Target, a rhodanese domain-containing protein from an unclassified Bacteroidota: MIYDKIITPLQLKKKIANEDELFIIDTRENTSFLKPIDSAIRLPASKIMEKLDTLPKEKPIILYCSHGVDSFFLMNILITEYGYTDVYSLKSGLEGWHKFIEKGAQ
Binder at the outset, an 83-residue minibinder: NIEAIAEELKNALEYLKKQRKNKLTLADILEVLREAYYSVFGPDDDDDDDDDLDYAEFSEEEIEILELFVEIKTEALKDLKAQ

Computed backbone of the complex, before any changes:
Amino acid sequence: MIYDKIITPLQLKKKIANEDELFIIDTRENTSFLKPIDSAIRLPASKIMEKLDTLPKEKPIILYCSHGVDSFFLMNILITEYGYTDVYSLKSGLEGWHKFIEKGAQ
Amino acid sequence: NIEAIAEELKNALEYLKKQRKNKLTLADILEVLREAYYSVFGPDDDDDDDDDLDYAEFSEEEIEILELFVEIKTEALKDLKAQ
């Protein structure tokens, strides 16, 4: 179901380790607050519809924003309106990712 | 209370649609959805949550509200795509 496409930081870490061509997209409109995930490409939510033809439809796409809200709705739209099937949203966004990384570093 | 939340979201979208002369963009819709989400769930600090290392889980109530937001979004997008 669509909620199976909301993934945790641990799940994202596993995908990064296991998938060679993972497309991670930083959808934040303002990114000066938190460092983006390594290898992420910035494509703000306000621009993503203009650039859909630059996104691979057949490779896994991970969307994230600061807290996971915009990226959840973006993921839903891509799946239901634009035919994407392998797209995911990071739960709790970049803030959750950094919290996960800090906890793992102990 | 969920019905009131849904009605406020619908009203916000209609108001914005009128302000934009029926030319809503996806970014406009996302902004309204994000504001509605935060008005219900709040980005308050809170300390409860924590770390769910392996499993993403929404409460049953959260899922119900999110599904309602998704339905309202789909209707707004239908109007946009019909242009």

Everything said here about binding rests on computed structures, not on laboratory measurement.

The site on the target is built mostly from helices. It offers aromatic side chains (Tyr3, Phe72, Phe73, Phe100), aliphatic ones (Ile2, Met49, Ile77), basic ones (Lys14, Lys91, Lys99, Lys103) and two acids, Asp70 and Glu81. The binder faces it with two long helices. In helix 2, Leu26, Leu30 and Leu33 cover target residues from Ser46 to Leu74, while Arg34 and Tyr38 reach Asp70 and His67. In helix 4, Ile63, Phe69, Val70, Lys73 and Leu77 run from the target's Tyr3 along its Phe72–Glu81 stretch. Between these helices lie a run of aspartates, a short helix 3 and a loop that places Phe58 against the target's Tyr3 and Ile6. This starting design is the first incumbent.

## Candidate 1: positions 34, 38 and 66

The substitutions are Arg34→Lys + Tyr38→Gln + Leu66→Tyr, and together they are predicted to diminish binding greatly, so the incumbent stays. In the incumbent, Arg34 forms a salt bridge with the target's Asp70 and lies against Val69, Tyr38 hydrogen-bonds to His67 and covers Val69, and Leu66 only grazes Tyr3 and Phe72. For the new trio the model finds no reliable placement, so there are no new contacts to compare. Lysine keeps the positive charge, but glutamine gives up an aromatic ring, which may be part of the loss. The three effects cannot be separated.

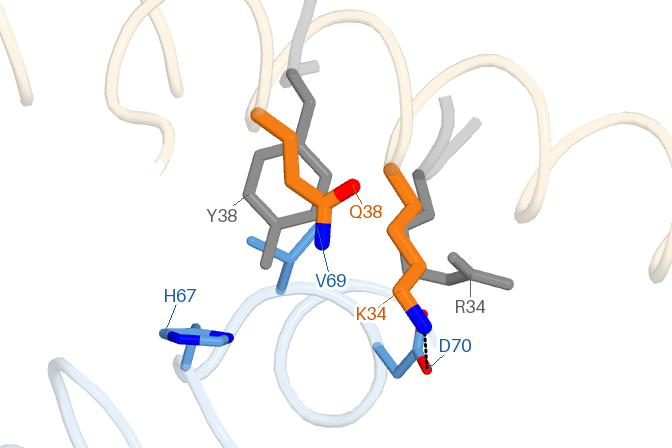
Close-up of Arg34→Lys and Tyr38→Gln near the target's His67, Val69 and Asp70, with the old side chains in gray, the new ones in orange and the target's residues in blue. These views use one predicted model apiece and draw its polar contacts as dashes; a bond that most other predictions lack is treated as absent in the text.

## Candidate 2: position 69

Phe69→His, in helix 4, is expected to hurt binding, and the incumbent is kept. Phe69 sits against the target's Phe73, one aromatic ring beside another. With histidine, the predicted complex is too uncertain to read contacts from. Histidine is also aromatic, but it is smaller and more polar, so it probably suits a greasy neighbor like Phe73 less well.

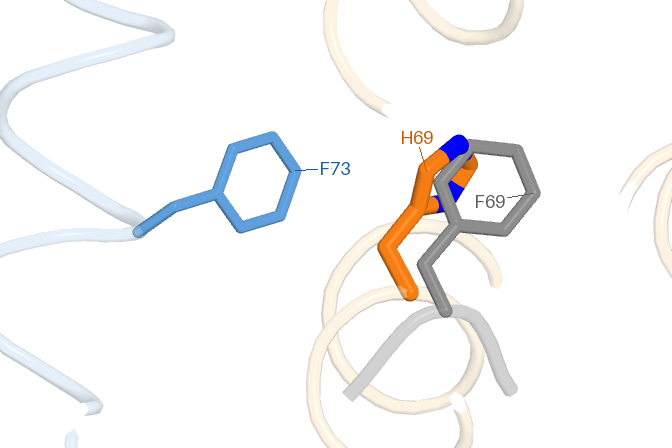
Close-up of Phe69→His beside the target's Phe73.

## Candidate 3: positions 37, 57 and 66

Next come Tyr37→Phe + Glu57→Asp + Leu66→Ile. Binding is predicted to diminish, and the incumbent remains. Tyr37, in helix 2, rests on the target's Val69; Glu57, in the loop, lightly meets Lys91; Leu66 grazes Tyr3 and Phe72. All three changes are conservative: a lost hydroxyl, a shorter acid, a reshaped aliphatic chain. The model again gives no dependable pose, so the contacts do not explain the drop, and no single substitution can be blamed.

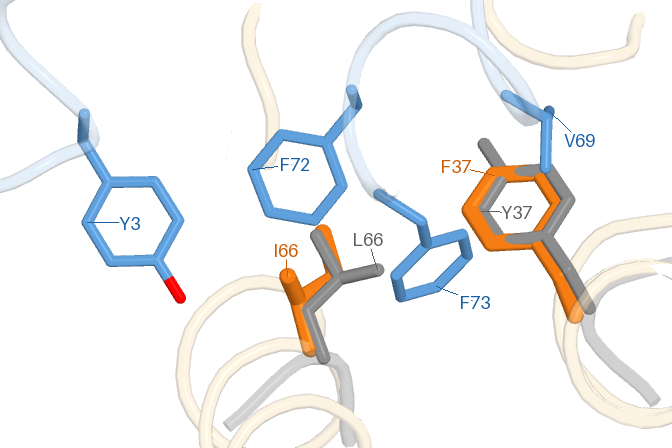
Close-up of Leu66→Ile and Tyr37→Phe near the target's Tyr3, Val69, Phe72 and Phe73.

## Candidate 4: position 63

Ile63→Val trims one carbon from a side chain at the start of helix 4. It is expected neither to help nor to hurt, and the incumbent stands. Isoleucine lies against the target's Tyr3, and so does valine. Both are branched and hydrophobic, which plausibly explains why so small a change in size goes unnoticed.

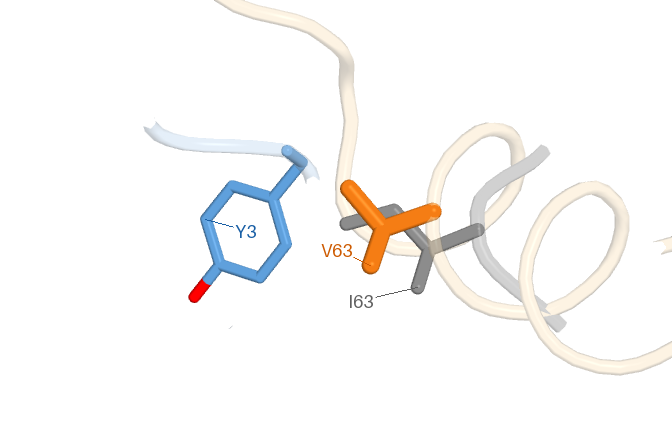
Close-up of Ile63→Val beside the target's Tyr3.

## Candidate 5: positions 54 and 63

Asp54→Glu + Ile63→Lys is predicted to boost binding, and this pair becomes the incumbent. Asp54, in the loop after helix 3, had no lasting contact with the target; Glu54 now comes lightly near Thr8, Leu10, Gln11 and Lys14. Lys63 still lies against Tyr3, as isoleucine did. The whole pose shifts as well: Asp51 meets Pro9, the backbone of Leu53 hydrogen-bonds to Thr8, and Phe58 reaches Lys91. The longer acid may benefit from the positive charge of Lys14, but the two substitutions arrived together and neither can claim the gain.

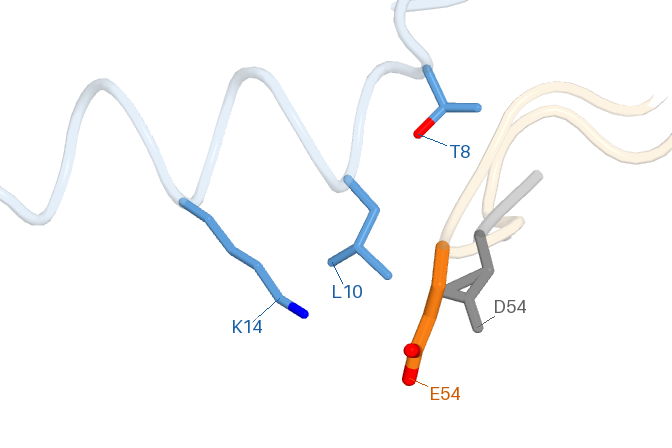
Close-up of Asp54→Glu near the target's Thr8, Leu10 and Lys14.

## Candidate 6: positions 51 and 58

With Asp51→Asn + Phe58→Tyr, binding is expected to stay about level, and the incumbent is retained. Asp51 touches only Pro9 on the target. Asn51 does more: it also meets Phe100, its side chain hydrogen-bonds to the backbone of Gly96, and its backbone pairs with that of Leu10. Tyr58 keeps Tyr3 and Ile6 but loses the contact with Lys91 that Phe58 had. The gains at 51 may be offset by the loss at 58, though this pair cannot prove it.

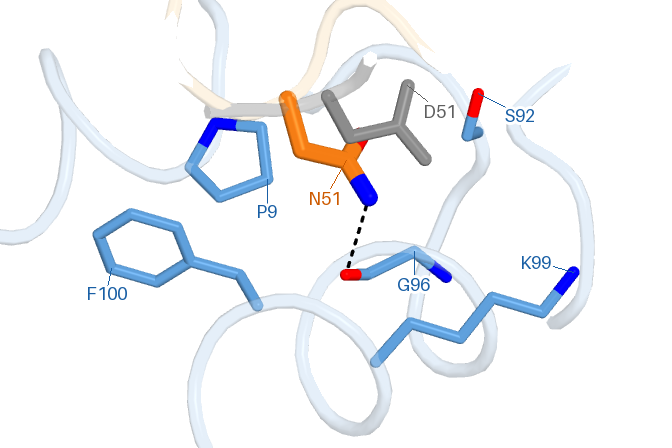
Close-up of Asp51→Asn near the target's Pro9, Ser92, Gly96, Lys99 and Phe100.

## Candidate 7: position 34

Here Arg34→Tyr is tested alone, and it is predicted to diminish binding; the incumbent stays. Arginine both covers the target's Val69 and forms a salt bridge with Asp70. Tyrosine keeps the first contact and loses the second, as a neutral side chain must. The pose also shifts, and Asp51 and the backbone of Leu53 let go of Pro9 and Thr8. The missing positive charge opposite Asp70 is the likeliest reason.

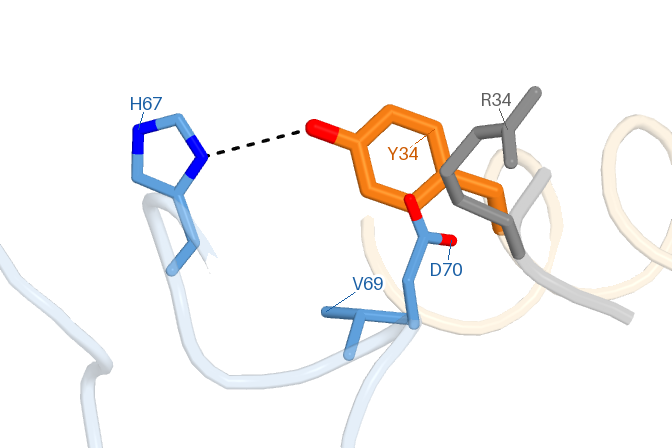
Close-up of Arg34→Tyr near the target's His67, Val69 and Asp70.

## Candidate 8: positions 33, 56 and 66

Leu33→Met + Ala56→Ser + Leu66→Tyr leaves predicted binding roughly unchanged, so the incumbent holds. Met33 covers the target's Phe73 just as leucine did. Ser56 trades alanine's contact with Lys91 for a side-chain hydrogen bond to the backbone of Ile6. Tyr66 keeps Phe72 and adds Tyr3 and Ile6, and elsewhere Asp48 forms a salt bridge with Lys99. These extra contacts bring no predicted benefit, and the structure does not say why.

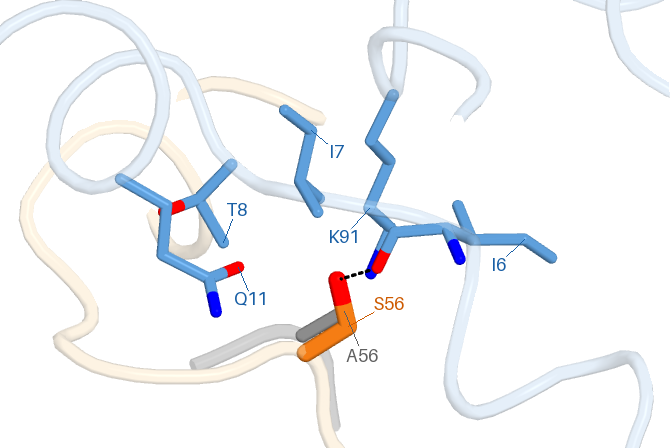
Close-up of Ala56→Ser near the target's Ile6, Ile7, Thr8, Gln11 and Lys91.

## Candidate 9: positions 51, 56 and 70

The trio Asp51→Leu + Ala56→Pro + Val70→Ala is expected to help, and it becomes the incumbent. Asp51 met only the target's Pro9; Leu51 spreads over Pro9, Gly96, Lys99 and Phe100, and its backbone pairs with that of Leu10. Pro56 keeps Lys91 and adds Thr8. Ala70, in helix 4, pulls back to a light brush with Ile2 and Asn76, where valine had sat firmly. A hydrophobic side chain probably suits the surface around Pro9 and Phe100 better than a charged one, but the trio shares the credit.

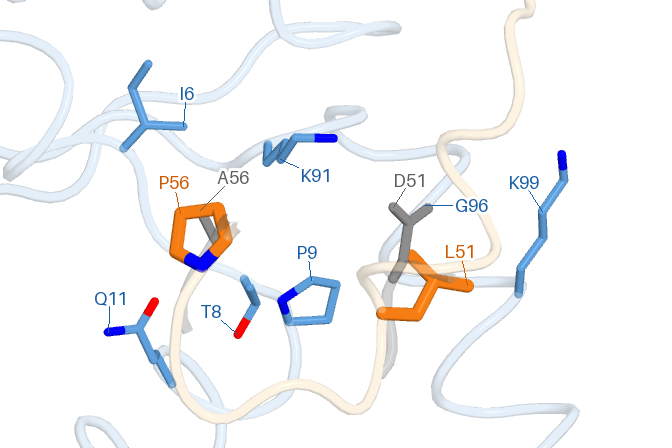
Close-up of Asp51→Leu and Ala56→Pro near the target's Ile6, Thr8, Pro9, Gln11, Lys91, Gly96 and Lys99.

## Candidate 10: positions 53, 70 and 77

For Leu53→Arg + Ala70→Tyr + Leu77→Pro, the prediction is no real change, and the incumbent stays. Arg53 keeps the backbone hydrogen bond to the target's Thr8, which does not depend on the side chain. Tyr70 gains a broad contact with Ile2, Asn76, Ile79 and Thr80. Pro77 still meets Ile77 and Glu81. Against these, Leu30 loses Phe73, Leu51 loses Lys99 and Lys73 loses Ile77. Gains and losses may simply cancel out.

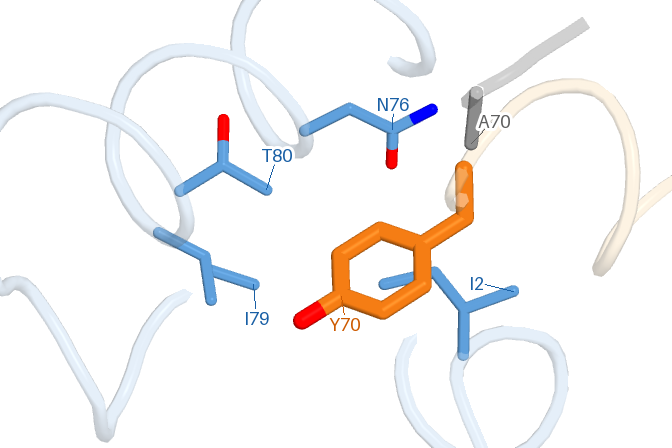
Close-up of Ala70→Tyr near the target's Ile2, Asn76, Ile79 and Thr80.

## Candidate 11: position 33

Leu33→Met, now on its own, is expected to make little difference, and the incumbent is kept. Both side chains lie against the target's Phe73. Elsewhere Glu67 gains Ile2, including a side-chain hydrogen bond to its backbone, while Leu77 loses Glu81. Leucine and methionine are similar in size and both hydrophobic, which fits the flat result.

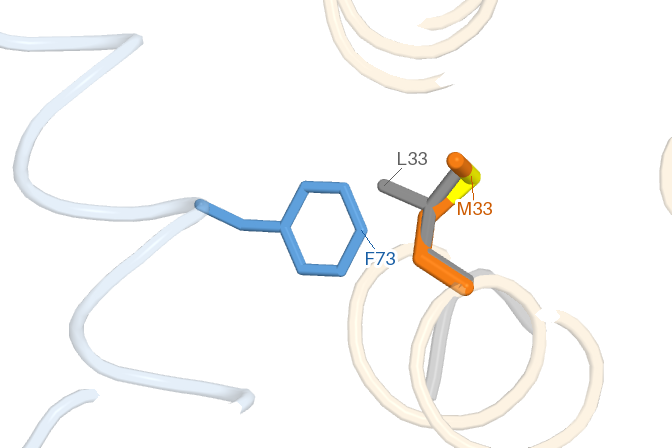
Close-up of Leu33→Met beside the target's Phe73.

## Candidate 12: position 48

Asp48→Lys reverses a charge in helix 3, yet predicted binding hardly moves, and the incumbent remains. Asp48 forms a salt bridge with the target's Lys99; Lys48, carrying the same charge as Lys99, finds no lasting partner. The likely inference is that this salt bridge contributes little to the predicted binding.

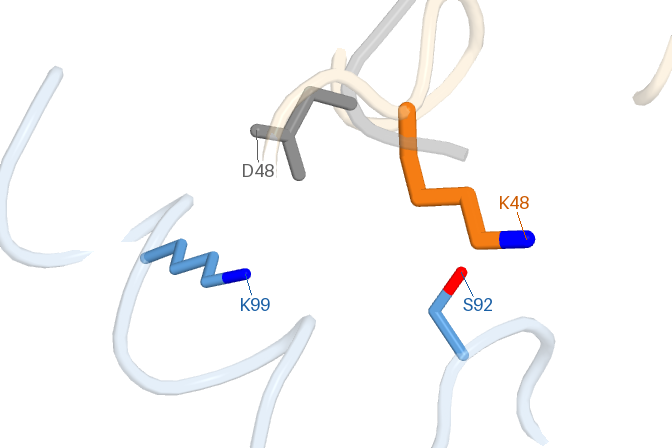
Close-up of Asp48→Lys near the target's Ser92 and Lys99.

## Candidate 13: positions 50 and 67

Asp50→His + Glu67→Tyr is predicted to diminish binding severely, and the incumbent stays. Asp50 forms a salt bridge with the target's Lys91, and His50 makes no lasting contact. Tyr67 lies against Tyr3, as Glu67 did. The pose shifts, and Leu51 loses Pro9, Gly96 and its backbone pairing with Leu10. Losing the negative charge opposite Lys91 may contribute, but the pair does not show which substitution does the damage.

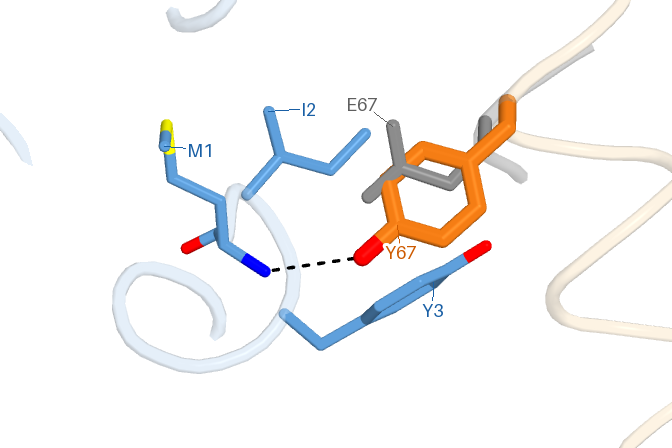
Close-up of Glu67→Tyr near the target's Met1, Ile2 and Tyr3.

## Candidate 14: position 47

Asp47→Glu keeps the charge and lengthens the side chain. Binding is expected to stay about the same, and so does the incumbent. Asp47 forms a salt bridge with the target's Lys91 and a hydrogen bond to Ser92. With glutamate, the salt bridge goes and a hydrogen bond from the binder's backbone to Ser92 remains. Asp50 also pairs with Lys91 in the incumbent, which may make the contact from 47 dispensable.

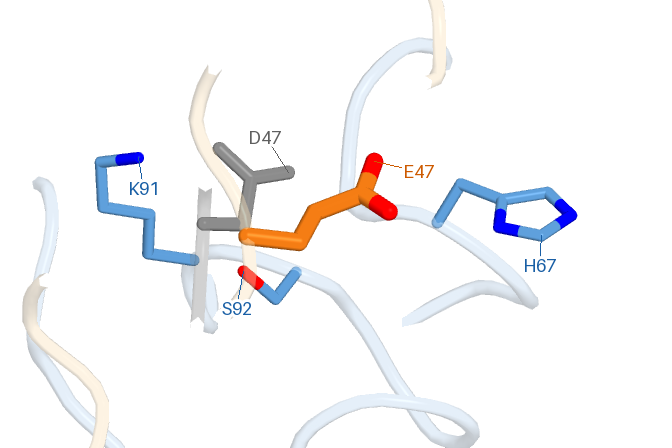
Close-up of Asp47→Glu near the target's His67, Lys91 and Ser92.

## Candidate 15: position 52

Asp52→Val, in helix 3, is predicted to hurt binding badly, and the incumbent is unchanged. Asp52 only brushes the target's Leu10, Phe100 and Lys103. Val52 actually gains contact, lying against Gly96, Lys99 and Phe100. Farther away, though, Leu30 loses Phe73, Phe58 loses Tyr3 and Leu77 loses Glu81. New local contact evidently does not make up for those losses, and why one substitution should cause them is not clear from the structure.

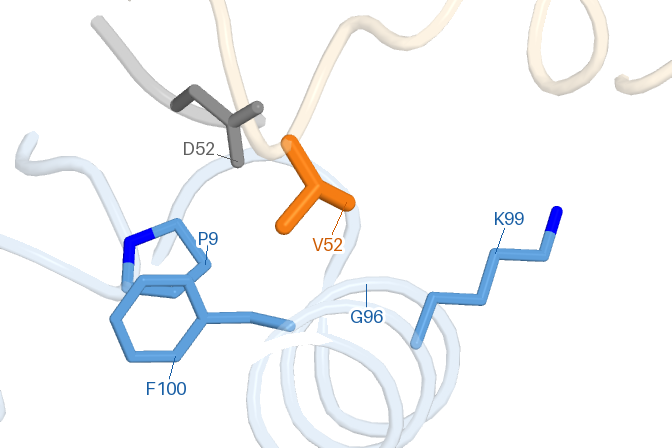
Close-up of Asp52→Val, with the old binder laid onto the new pose, near the target's Pro9, Gly96, Lys99 and Phe100.

## Candidate 16: position 52

The same position now receives a different side chain: Asp52→Tyr. This is expected to help, and it becomes the incumbent. In place of aspartate's light touch, Tyr52 lies against the target's Phe100 and Lys103, and its side chain hydrogen-bonds to the backbone of Phe100. Tyrosine offers both an aromatic ring and a polar hydroxyl. Valine has neither, which may be why the two diverge.

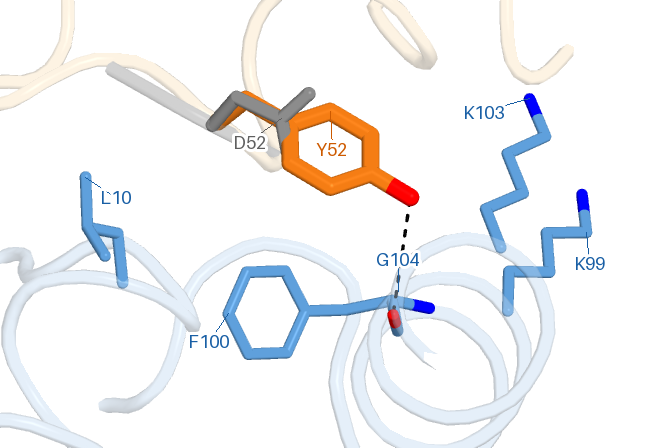
Close-up of Asp52→Tyr near the target's Leu10, Lys99, Phe100, Lys103 and Gly104.

## Candidate 17: positions 51, 58 and 63

Leu51→Phe + Phe58→Leu + Lys63→Ile is predicted to diminish binding greatly, leaving the incumbent in place. Leu51 had covered the target's Pro9, Gly96, Lys99 and Phe100; Phe51 only skims His67. Leu58 keeps just a faint contact with Ile6, losing Tyr3 and Lys91, while Ile63 still lies against Tyr3. The pose shifts, and the salt bridges from Asp48 to Lys99 and Asp50 to Lys91 disappear. The bulkier ring at 51 may not fit where leucine did, but the three changes cannot be untangled.

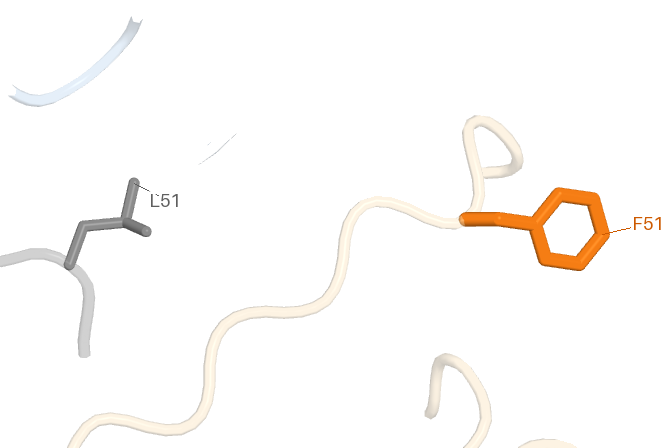
Close-up of Leu51→Phe, with the old binder laid onto the new pose and no target residue close enough to be drawn.

## Candidate 18: position 73

Lys73→Asp, in helix 4, is predicted to boost binding by a large margin, and it becomes the incumbent. Lys73 lies against the target's Phe73, Asn76 and Ile77 and hydrogen-bonds to Thr80. Asp73 keeps Phe73 and Ile77 and hydrogen-bonds to Asn76 instead. Nearby, Ala70 settles against Ile2, its backbone hydrogen-bonds to Asn76, and Thr74 also hydrogen-bonds to Asn76. The shorter side chain may leave room for these neighbors, though the contacts alone hardly account for so large a gain.

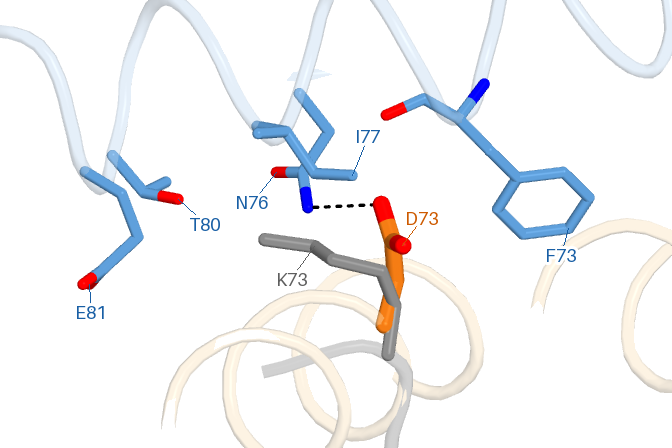
Close-up of Lys73→Asp near the target's Phe73, Asn76, Ile77, Thr80 and Glu81.

## Candidate 19: positions 55 and 73

Tyr55→Pro + Asp73→Phe is expected to hurt binding severely, and the incumbent stays. Tyr55 had only light contact with the target's Thr8 and Gln11, and Pro55 has as little, with Thr8 and Lys91. Phe73 of the binder still meets the target's Phe73 and Ile77 but loses the hydrogen bond to Asn76, since its side chain has no polar group. The pose shifts: Leu30 swaps the target's Phe73 for Asp70, Asp48 loses Lys99, and Asp50 moves from Lys91 to Lys103. The lost polar contact is a plausible cause, though the two changes are not separated.

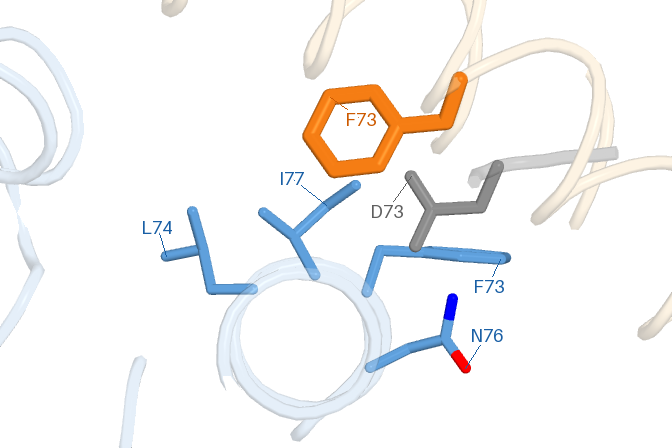
Close-up of Asp73→Phe near the target's Phe73, Leu74, Asn76 and Ile77.

## The best design

The overall best is the incumbent from candidate 18. It carries Asp51→Leu, Asp52→Tyr, Asp54→Glu, Ala56→Pro, Ile63→Lys, Val70→Ala and Lys73→Asp, and is predicted to bind far better than the starting design.

Final binder: NIEAIAEELKNALEYLKKQRKNKLTLADILEVLREAYYSVFGPDDDDDDDLYLEYPEFSEEEKEILELFAEIDTEALKDLKAQ

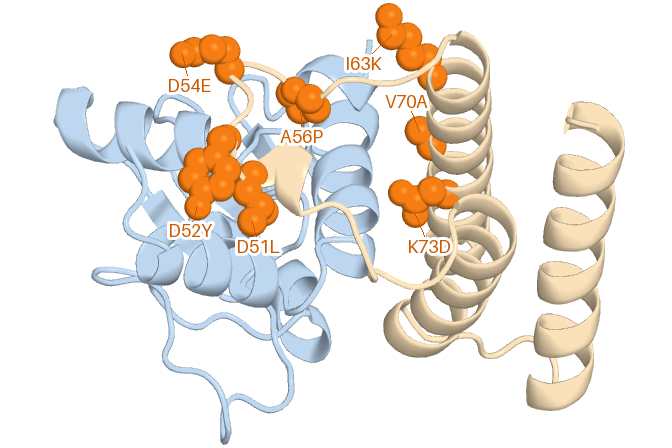
The whole final complex, with the target in pale blue, the binder in pale orange and the side chains that differ from the start as orange spheres.

## What this target wants from a binder

The predictions favor a hydrophobic core on helix 2, with Leu26, Leu30 and Leu33 over the target's Met49, Phe73 and Leu74. Position 33 accepts methionine equally well. Beside that core, position 34 should carry arginine to pair with Asp70: tyrosine alone is predicted to hurt, and lysine appears only in a losing trio.

On helix 4, phenylalanine at 69 is favored against the target's Phe73, and histidine is not. Position 73 favors a small acid that can hydrogen-bond to Asn76; lysine is predicted to be much weaker, and phenylalanine fails in a pair. Position 63 looks tolerant, since valine, isoleucine and lysine all keep Tyr3.

Around helix 3, leucine at 51 suits the surface formed by Pro9, Gly96, Lys99 and Phe100, though its gain was shared with two other changes. Tyrosine at 52 is favored beside Phe100 and Lys103, while valine there is best avoided. Of the acids facing the lysines, those at 47 and 48 seem to matter little, whereas Asp50, opposite Lys91, is safer left alone, with the doubt that it was changed only alongside Glu67. Phenylalanine at 58 keeps the broadest contact with Tyr3, Ile6 and Lys91.

The broader lesson is that added contact is not enough. Valine at 52 gains neighbors and is still predicted to lose, so a substitution should be judged by what it does to the whole interface as well as to its own surroundings.